The starting design is a nanobody directed at the regulatory protein ArsR from endosymbiont GvMRE of Glomus versiforme.

Target sequence: MRQFIFRYDPQESLEKLRKDVKHAIRTKEKQVEPRNLIVTNDIRVFYQVVNENRLELFACLKDKQPANLQKLSQLLHRDQKEVERDVQSLVDLGIVKLKKQGQEIKPIALYEKIVFDFGANKVKEQERLITSSLGA

Starting nanobody: DVQLQASGGGSVQAGGSLRLSCVASQNISDFFSLGWYRQVPGSQRERVALILNDIPLYAGSVEGRFTISRDNAKNSIYLQMNNLKPEDSAVYYCRAADFDNYWGQGTQVTVSS

Predicted starting complex, target first:
């Protein structure tokens, strides 16, 4: 599997658990907990966590495969400390890994695609949009 | 030099709940990444839950069962773990990061069937 999935699930965990059990019983398939999935109930993941700088960085890793963080920073024309923070954030998410190659530490993109999965529950998203216009 | 102290582990039967706590020696609002990781002996430490840019994020394996939270006034990070399964048994570590990474000492969670 060559895709990383951000799933927005605005409802609490109970509905997700009930759905998964119902599906497994009906299909008799085992529940698999994929490592390429991260879940949140906060829609801001799609622009605060997965932001322009991090997406450009990810694209650069795919395209240029730089040997180290310094080279990456030079390619992006960005401050090295800011790039290191973004790389570490992507490592924490499991989207990037750091690999030692000789004396260098190379950032490596682990996936071909980053997918935004909005799920089935649109009610909480509509409620959040209304609430966000008032206070967020 | 940041110190993190994790607590709240213990033994519980499947279906049960535990709440993990992690107290930091500095203001946790200074960190861009706060999280809980777990490790079974002989395996790599794996991500369980994060707060990244103030957004809570979860591994698929704990979705709907675990909730990460923070209390800036108490310099604390929490992991509420509900509907625990035997496969959740591990040592749980809290982590805080800015440009440097800081890890807690871990707290054991054991879930029996």
């Amino acid at each position: 599997m060559r895709q990383f999935i951000f799933r927005y699930d605005p409802q609490e965990s109970l509905e997700k658990l009930r759905k998964d059990v119902k599906h497994a019983i009906r299909t008799k398939e085992k529940q698999v907990e994929p490592r390429n999935l991260i879940v949140t109930n906060d829609i801001r993941v799609f622009y605060q966590v997965v932001n322009e700088n991090r997406l450009e960085l990810f694209a650069c890793l795919k395209d240029k495969q730089p040997a180290n963080l310094q080279k990456l920073s030079q390619l992006l024309h960005r401050d090295q400390k800011e790039v290191e923070r973004d790389v570490q954030s992507l490592v924490d998410l499991g989207i990037v890994k750091l690999k030692k190659q000789g004396q260098e530490i190379k950032p490596i993109a682990l996936y071909e695609k980053i997918v935004f999965d909005f799920g089935a529950n649109k009610v909480k998203e509509q409620e959040r949009l209304i609430t966000s216009s008032l206070g967020a | 030099d940041v110190q993190l102290q994790a607590s709240g582990g213990g033994s519980v039967q499947a279906g049960g709940s535990l709440r993990l706590s992690c107290v930091a020696s500095q203001n946790i609002s200074d960190f861009f990444s706060l999280g809980w990781y777990r490790q079974v002996p002989g395996s790599q430490r794996e991500r369980v839950a994060l707060i990244l840019n103030d957004i809570p994020l979860y591994a698929g394996s704990v979705e709907g069962r675990f909730t990460i939270s923070r209390d800036n006034a108490k310099n604390s990070i929490y992991l509420q773990m509900n509907n625990l399964k035997p496969e959740d048994s591990a040592v749980y570590y809290c982590r805080a990061a800015d440009f440097d990474n800081y890890w807690g000492q871990g707290t054991q969670v054991t879930v029996s069937s």

Residues are numbered sequentially along each chain, not by an antibody scheme. All structures and binding changes here are computed, not measured in the lab.

The nanobody sits on the target mainly through CDR2. Its L52, I55 and L57 cover a largely nonpolar surface that includes the target's I38, V45, V49 and L93, while its Y58 pairs backbone to backbone with the target's strand at V39. The binder's S33 and R95 hold the target's D92, and its F32 and F99 rest against the helix bearing R85. This design is the first lead.

How is a mutant with L to P at position 57 predicted to fare against the current lead? It fares far worse. This CDR2 leucine lies against the target's I38, T40 and V45, and with proline the model finds no reliable placement. Proline probably gives up nonpolar contact and constrains the backbone beside the strand pairing.

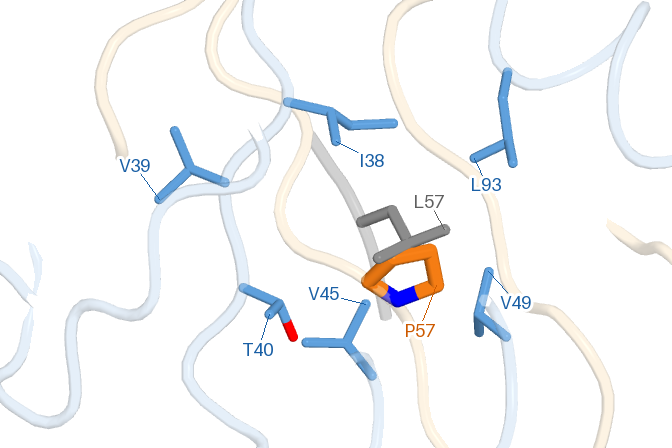
L to P at position 57, overlaid on the lead's pose near target I38, T40 and V45, with the old side chain gray, the new one orange and target residues blue. Each close-up shows one of several predicted models, with close polar atoms joined by dashes; a bond that most other predictions lack is treated as absent in the text.

If a mutant with L to I at position 52 were built, would it beat the current lead? Most likely yes, by prediction, and it becomes the lead. This CDR2 residue keeps the target's L93 and trades polar S89 for V49, which plausibly suits a hydrocarbon side chain better. The binder's N53 also gains contact with the target's Q48, and its R47 bonds to the backbone of R35.

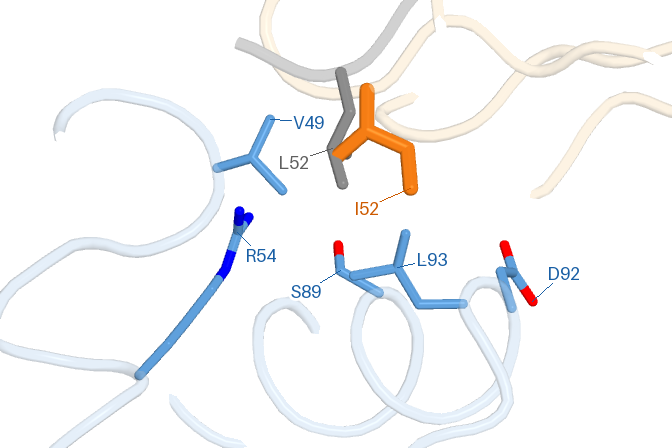
L to I at position 52, with target V49, S89 and L93.

Could Y to K at position 58 cost the binder some of its grip? Yes, the predicted grip loosens sharply. The backbone bond from this CDR2 position to the target's V39 survives, but the binder's R47 and P56 lose hydrogen bonds to L37 and T40. New contacts form elsewhere, yet tyrosine may be needed to keep this stretch seated.

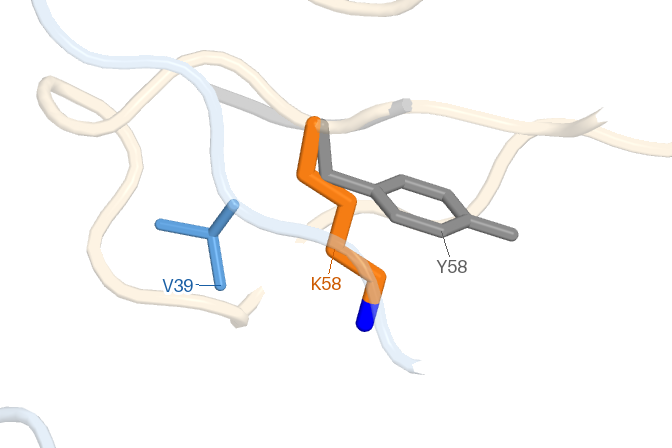
Y to K at position 58, with target V39.

How does N to L at position 53 compare with the current lead? It is predicted to fare far worse, with no dependable binding pose. The CDR2 asparagine touches the target's Q48 and hydrogen-bonds to R54. Leucine is similar in size but cannot make that bond, a likely reason for the drop.

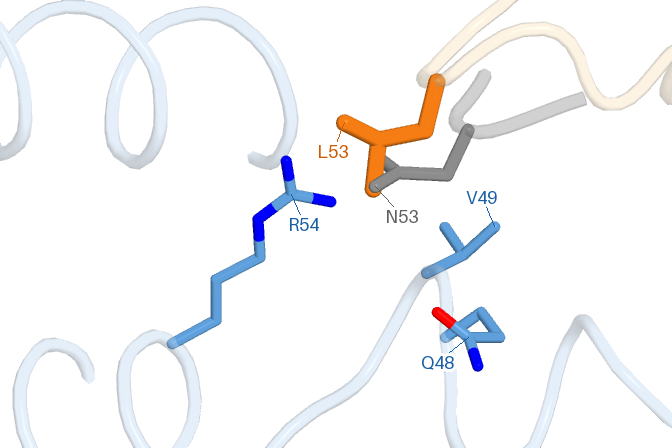
N to L at position 53, with target Q48, V49 and R54.

Would a mutant with I to L at position 55 outdo the current lead? The prediction says yes, and the mutation is carried forward. This CDR2 side chain stays on the target's R44, V45 and V49 while exchanging D42 for Q48. The binder's N53 now bonds to the Q48 backbone, and its L57 leaves T40 and reaches F6 and L93. Branching farther from the backbone seems to let the loop settle onto more nonpolar surface.

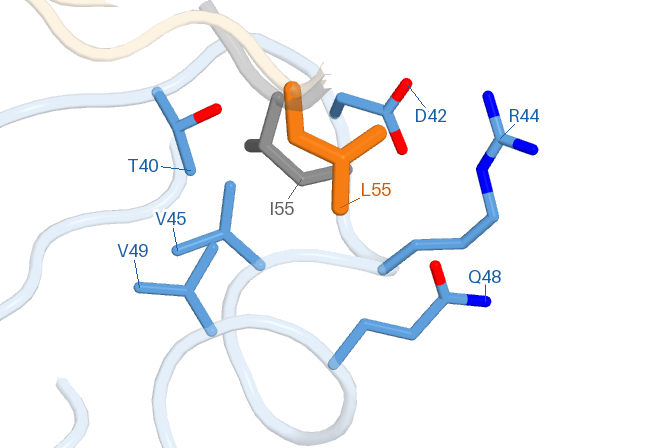
I to L at position 55, with target D42, R44, V45, Q48 and V49.

Might F to Q at position 32 weaken the binder's hold? No, the predicted hold stays about as before, and the lead is unchanged. In CDR1, phenylalanine touches the target's R85 and Q88, whereas glutamine touches only R85. The aromatic ring apparently adds little against these polar residues.

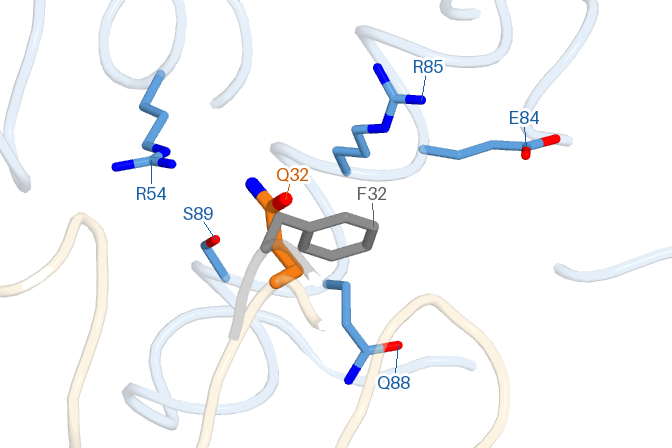
F to Q at position 32, with target R85 and Q88.

What is expected of L to V at position 57, relative to the current lead? It fares far worse. Leucine now spans the target's F6, I38, V45 and L93, but valine keeps only I38 and V45. Nonpolar character alone seems insufficient without the length to fill the site.

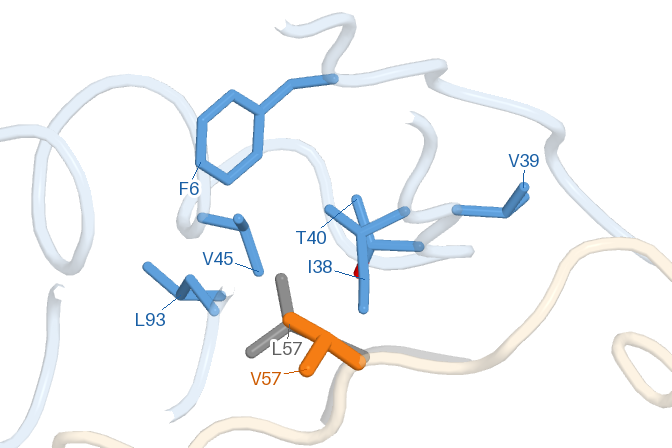
L to V at position 57, with target F6, I38, V45 and L93.

Assuming a mutant with I to V at position 52 were made, would it beat the current lead? Probably not; it is predicted to fall far short. Isoleucine sits against the target's V49 and L93, and valine yields no trustworthy pose. Since leucine and isoleucine both dock, being one carbon smaller may be the problem.

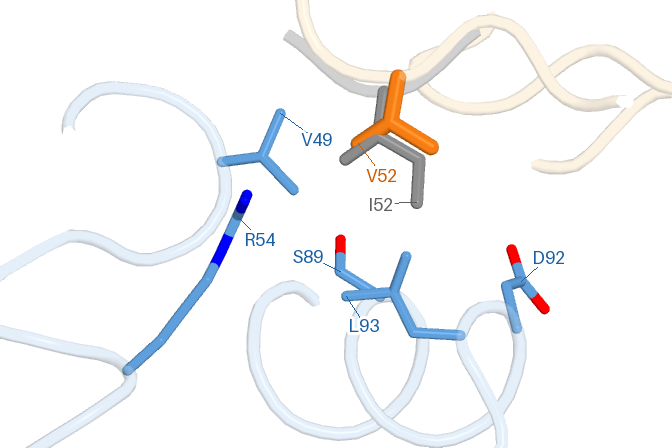
I to V at position 52, with target V49 and L93.

Could Y to K at position 58 loosen the grip now that the current lead carries L55? Yes, the modelled grip loosens greatly. Lysine keeps the backbone bond to the target's V39 and adds a salt bridge to E12. However, the pose shifts, and despite other new contacts the binder's L57 loses F6 and L93 while its A59 loses E33. The charge pair appears not to repay that disturbance.

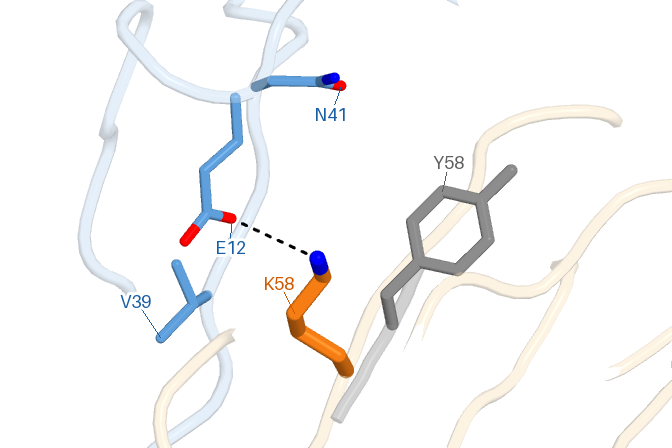
Y to K at position 58, with target E12 and V39.

How does a mutant with Y to I at position 58 fare beside the current lead? It is predicted to fare worse. The bond to the target's V39 again persists, but the binder's R47 loses its bond to L37, and its A59 and G60 let go of E33. A new salt bridge from binder D98 to target R85 does not offset this. As with lysine, tyrosine's removal seems to unsettle its neighbors.

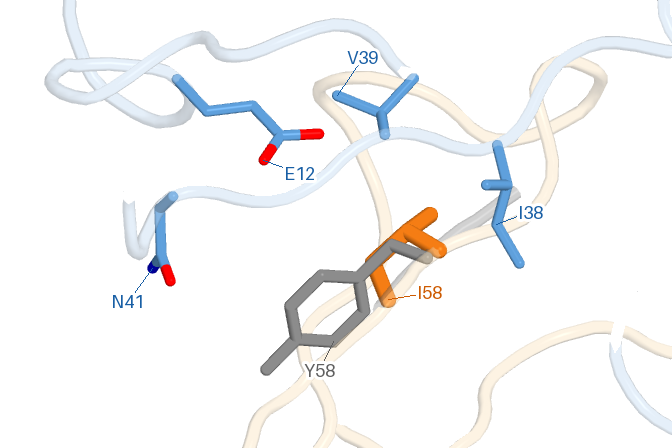
Y to I at position 58, with target I38 and V39.

If built, would a mutant with L to M at position 57 bind better than the current lead? Probably not; the model puts it far behind. Methionine keeps the target's V45 and L93 and reaches Q48, but leaves F6 and I38, and the binder's I52 loses V49. An unbranched chain apparently cannot cover both sides of the site as leucine does.

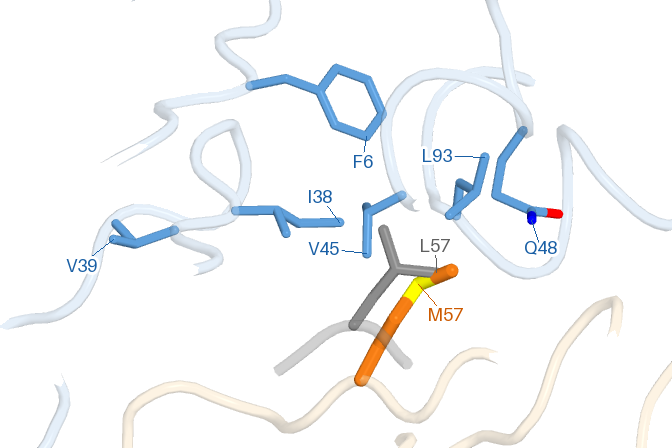
L to M at position 57, with target F6, I38, V45, Q48 and L93.

Could A to T at position 59 cost the binder any grip? Yes, the computed grip loosens. This CDR2 alanine rests on the target's E33, and threonine keeps that contact and adds a hydrogen bond. The local contacts do not explain the loss, though the binder's K85 also comes near the target's K22, where like charges may repel.

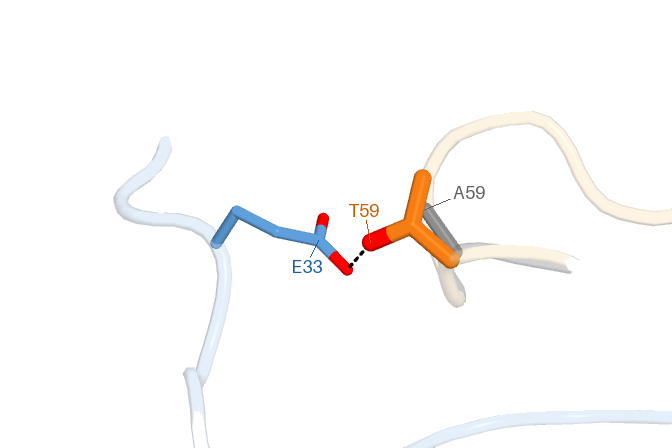
A to T at position 59, with target E33.

How is L to H at position 55 expected to compare with the current lead? It fares far worse, and no convincing pose emerges. Leucine lies along the target's helix at R44, V45, Q48 and V49. A flat, polar ring is probably a poor match for the valines, which accept both leucine and isoleucine.

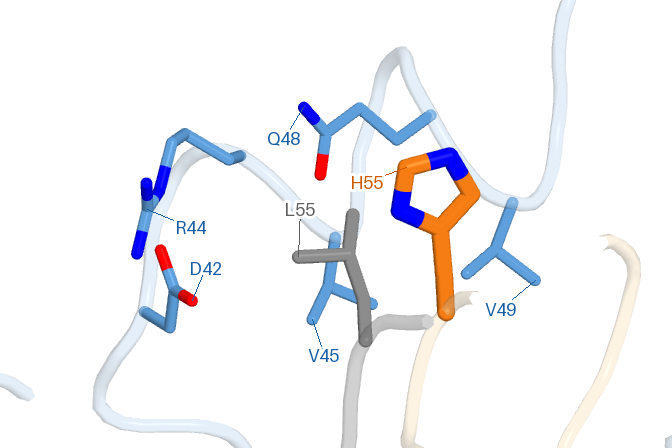
L to H at position 55, with target R44, V45, Q48 and V49.

Would a mutant with A to V at position 59 surpass the current lead? Probably not; it is predicted to fall short. Valine still touches the target's E33, but the binder's R47 loses its bond to L37 and its L57 loses F6 and L93. Threonine and valine have similar branched shapes, so bulk rather than polarity may be their shared drawback.

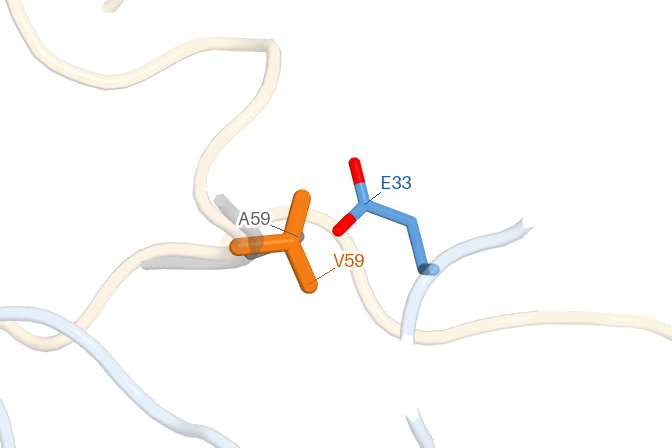
A to V at position 59, with target E33.

Might F to I at position 99 reduce the binder's hold? No, the predicted hold is about the same, so the lead stays. The CDR3 phenylalanine lies on the target's L69, E84 and L98, while isoleucine touches K81 instead. That such different contacts serve equally well suggests this position contributes little.

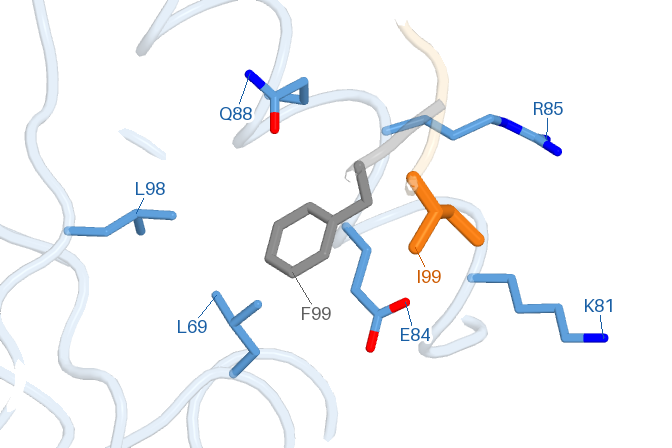
F to I at position 99, with target L69, K81, E84 and L98.

How does L to E at position 57 measure up to the current lead? It is predicted to fare far worse, with no credible placement on the target. Glutamate would put a charge among the target's F6, I38, V45 and L93, where leucine fits. Burying it without a partner is likely to be costly.

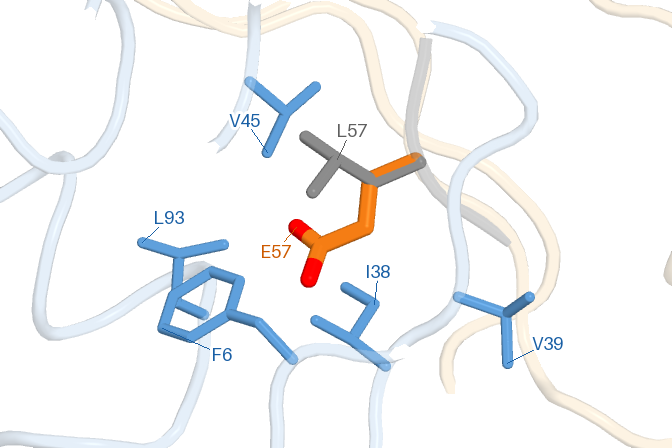
L to E at position 57, overlaid on the lead's pose near target F6, I38, V45 and L93.

Assuming a mutant with S to P at position 29 were built, would it beat the current lead? Most likely yes, according to the model, and it takes over as the lead. Neither residue makes lasting contact with the target from this CDR1 position. The binder's F31 replaces F32 against the target's R85, its L50 gains L93, and its I52 gains S89. Proline may act indirectly by stiffening or reshaping the loop.

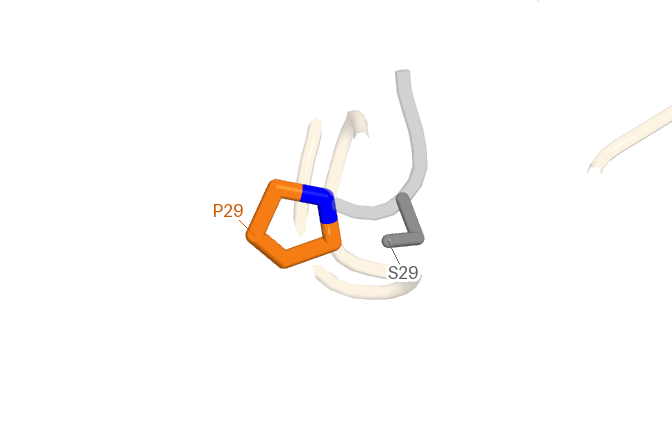
S to P at position 29, with no target residue near enough to be drawn.

The best design overall carries S to P at position 29, L to I at position 52 and I to L at position 55. It is predicted to bind far better than the starting nanobody, with a confidently modelled interface.

Final nanobody: DVQLQASGGGSVQAGGSLRLSCVASQNIPDFFSLGWYRQVPGSQRERVALIINDLPLYAGSVEGRFTISRDNAKNSIYLQMNNLKPEDSAVYYCRAADFDNYWGQGTQVTVSS

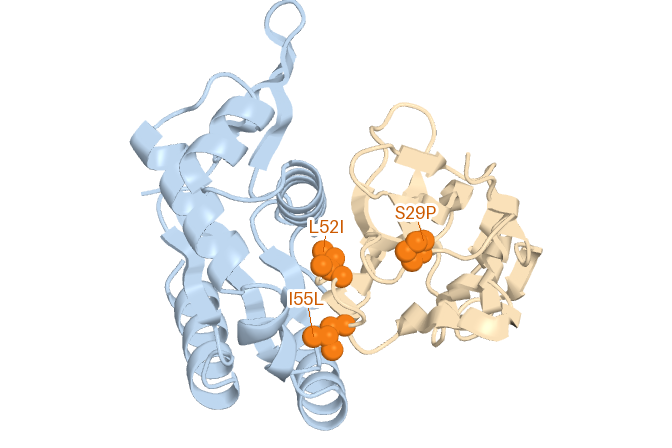
The whole final complex, with the target pale blue, the binder pale orange and the side chains that differ from the start as orange spheres.

The predictions favor a binder whose CDR2 fits closely onto the target's nonpolar surface: isoleucine at 52 against V49 and L93, leucine at 55 along the V45 helix, and leucine at 57 among F6, I38, V45 and L93. Around these, they favor asparagine at 53 for bonding to R54 and Q48, tyrosine at 58 beside the V39 strand, a small alanine at 59 by E33, and proline at 29 away from the interface. The binder's S33 and R95 still hold the target's D92, though their importance is untested, while positions 32 and 99 tolerate the substitutions tried.

The predictions disfavor shortening 52 or 57, putting a polar ring at 55, or placing proline, charge or an unbranched chain at 57. They also argue against a nonpolar residue at 53, replacing Y58 or enlarging A59, even when the new side chain offers a salt bridge or hydrogen bond.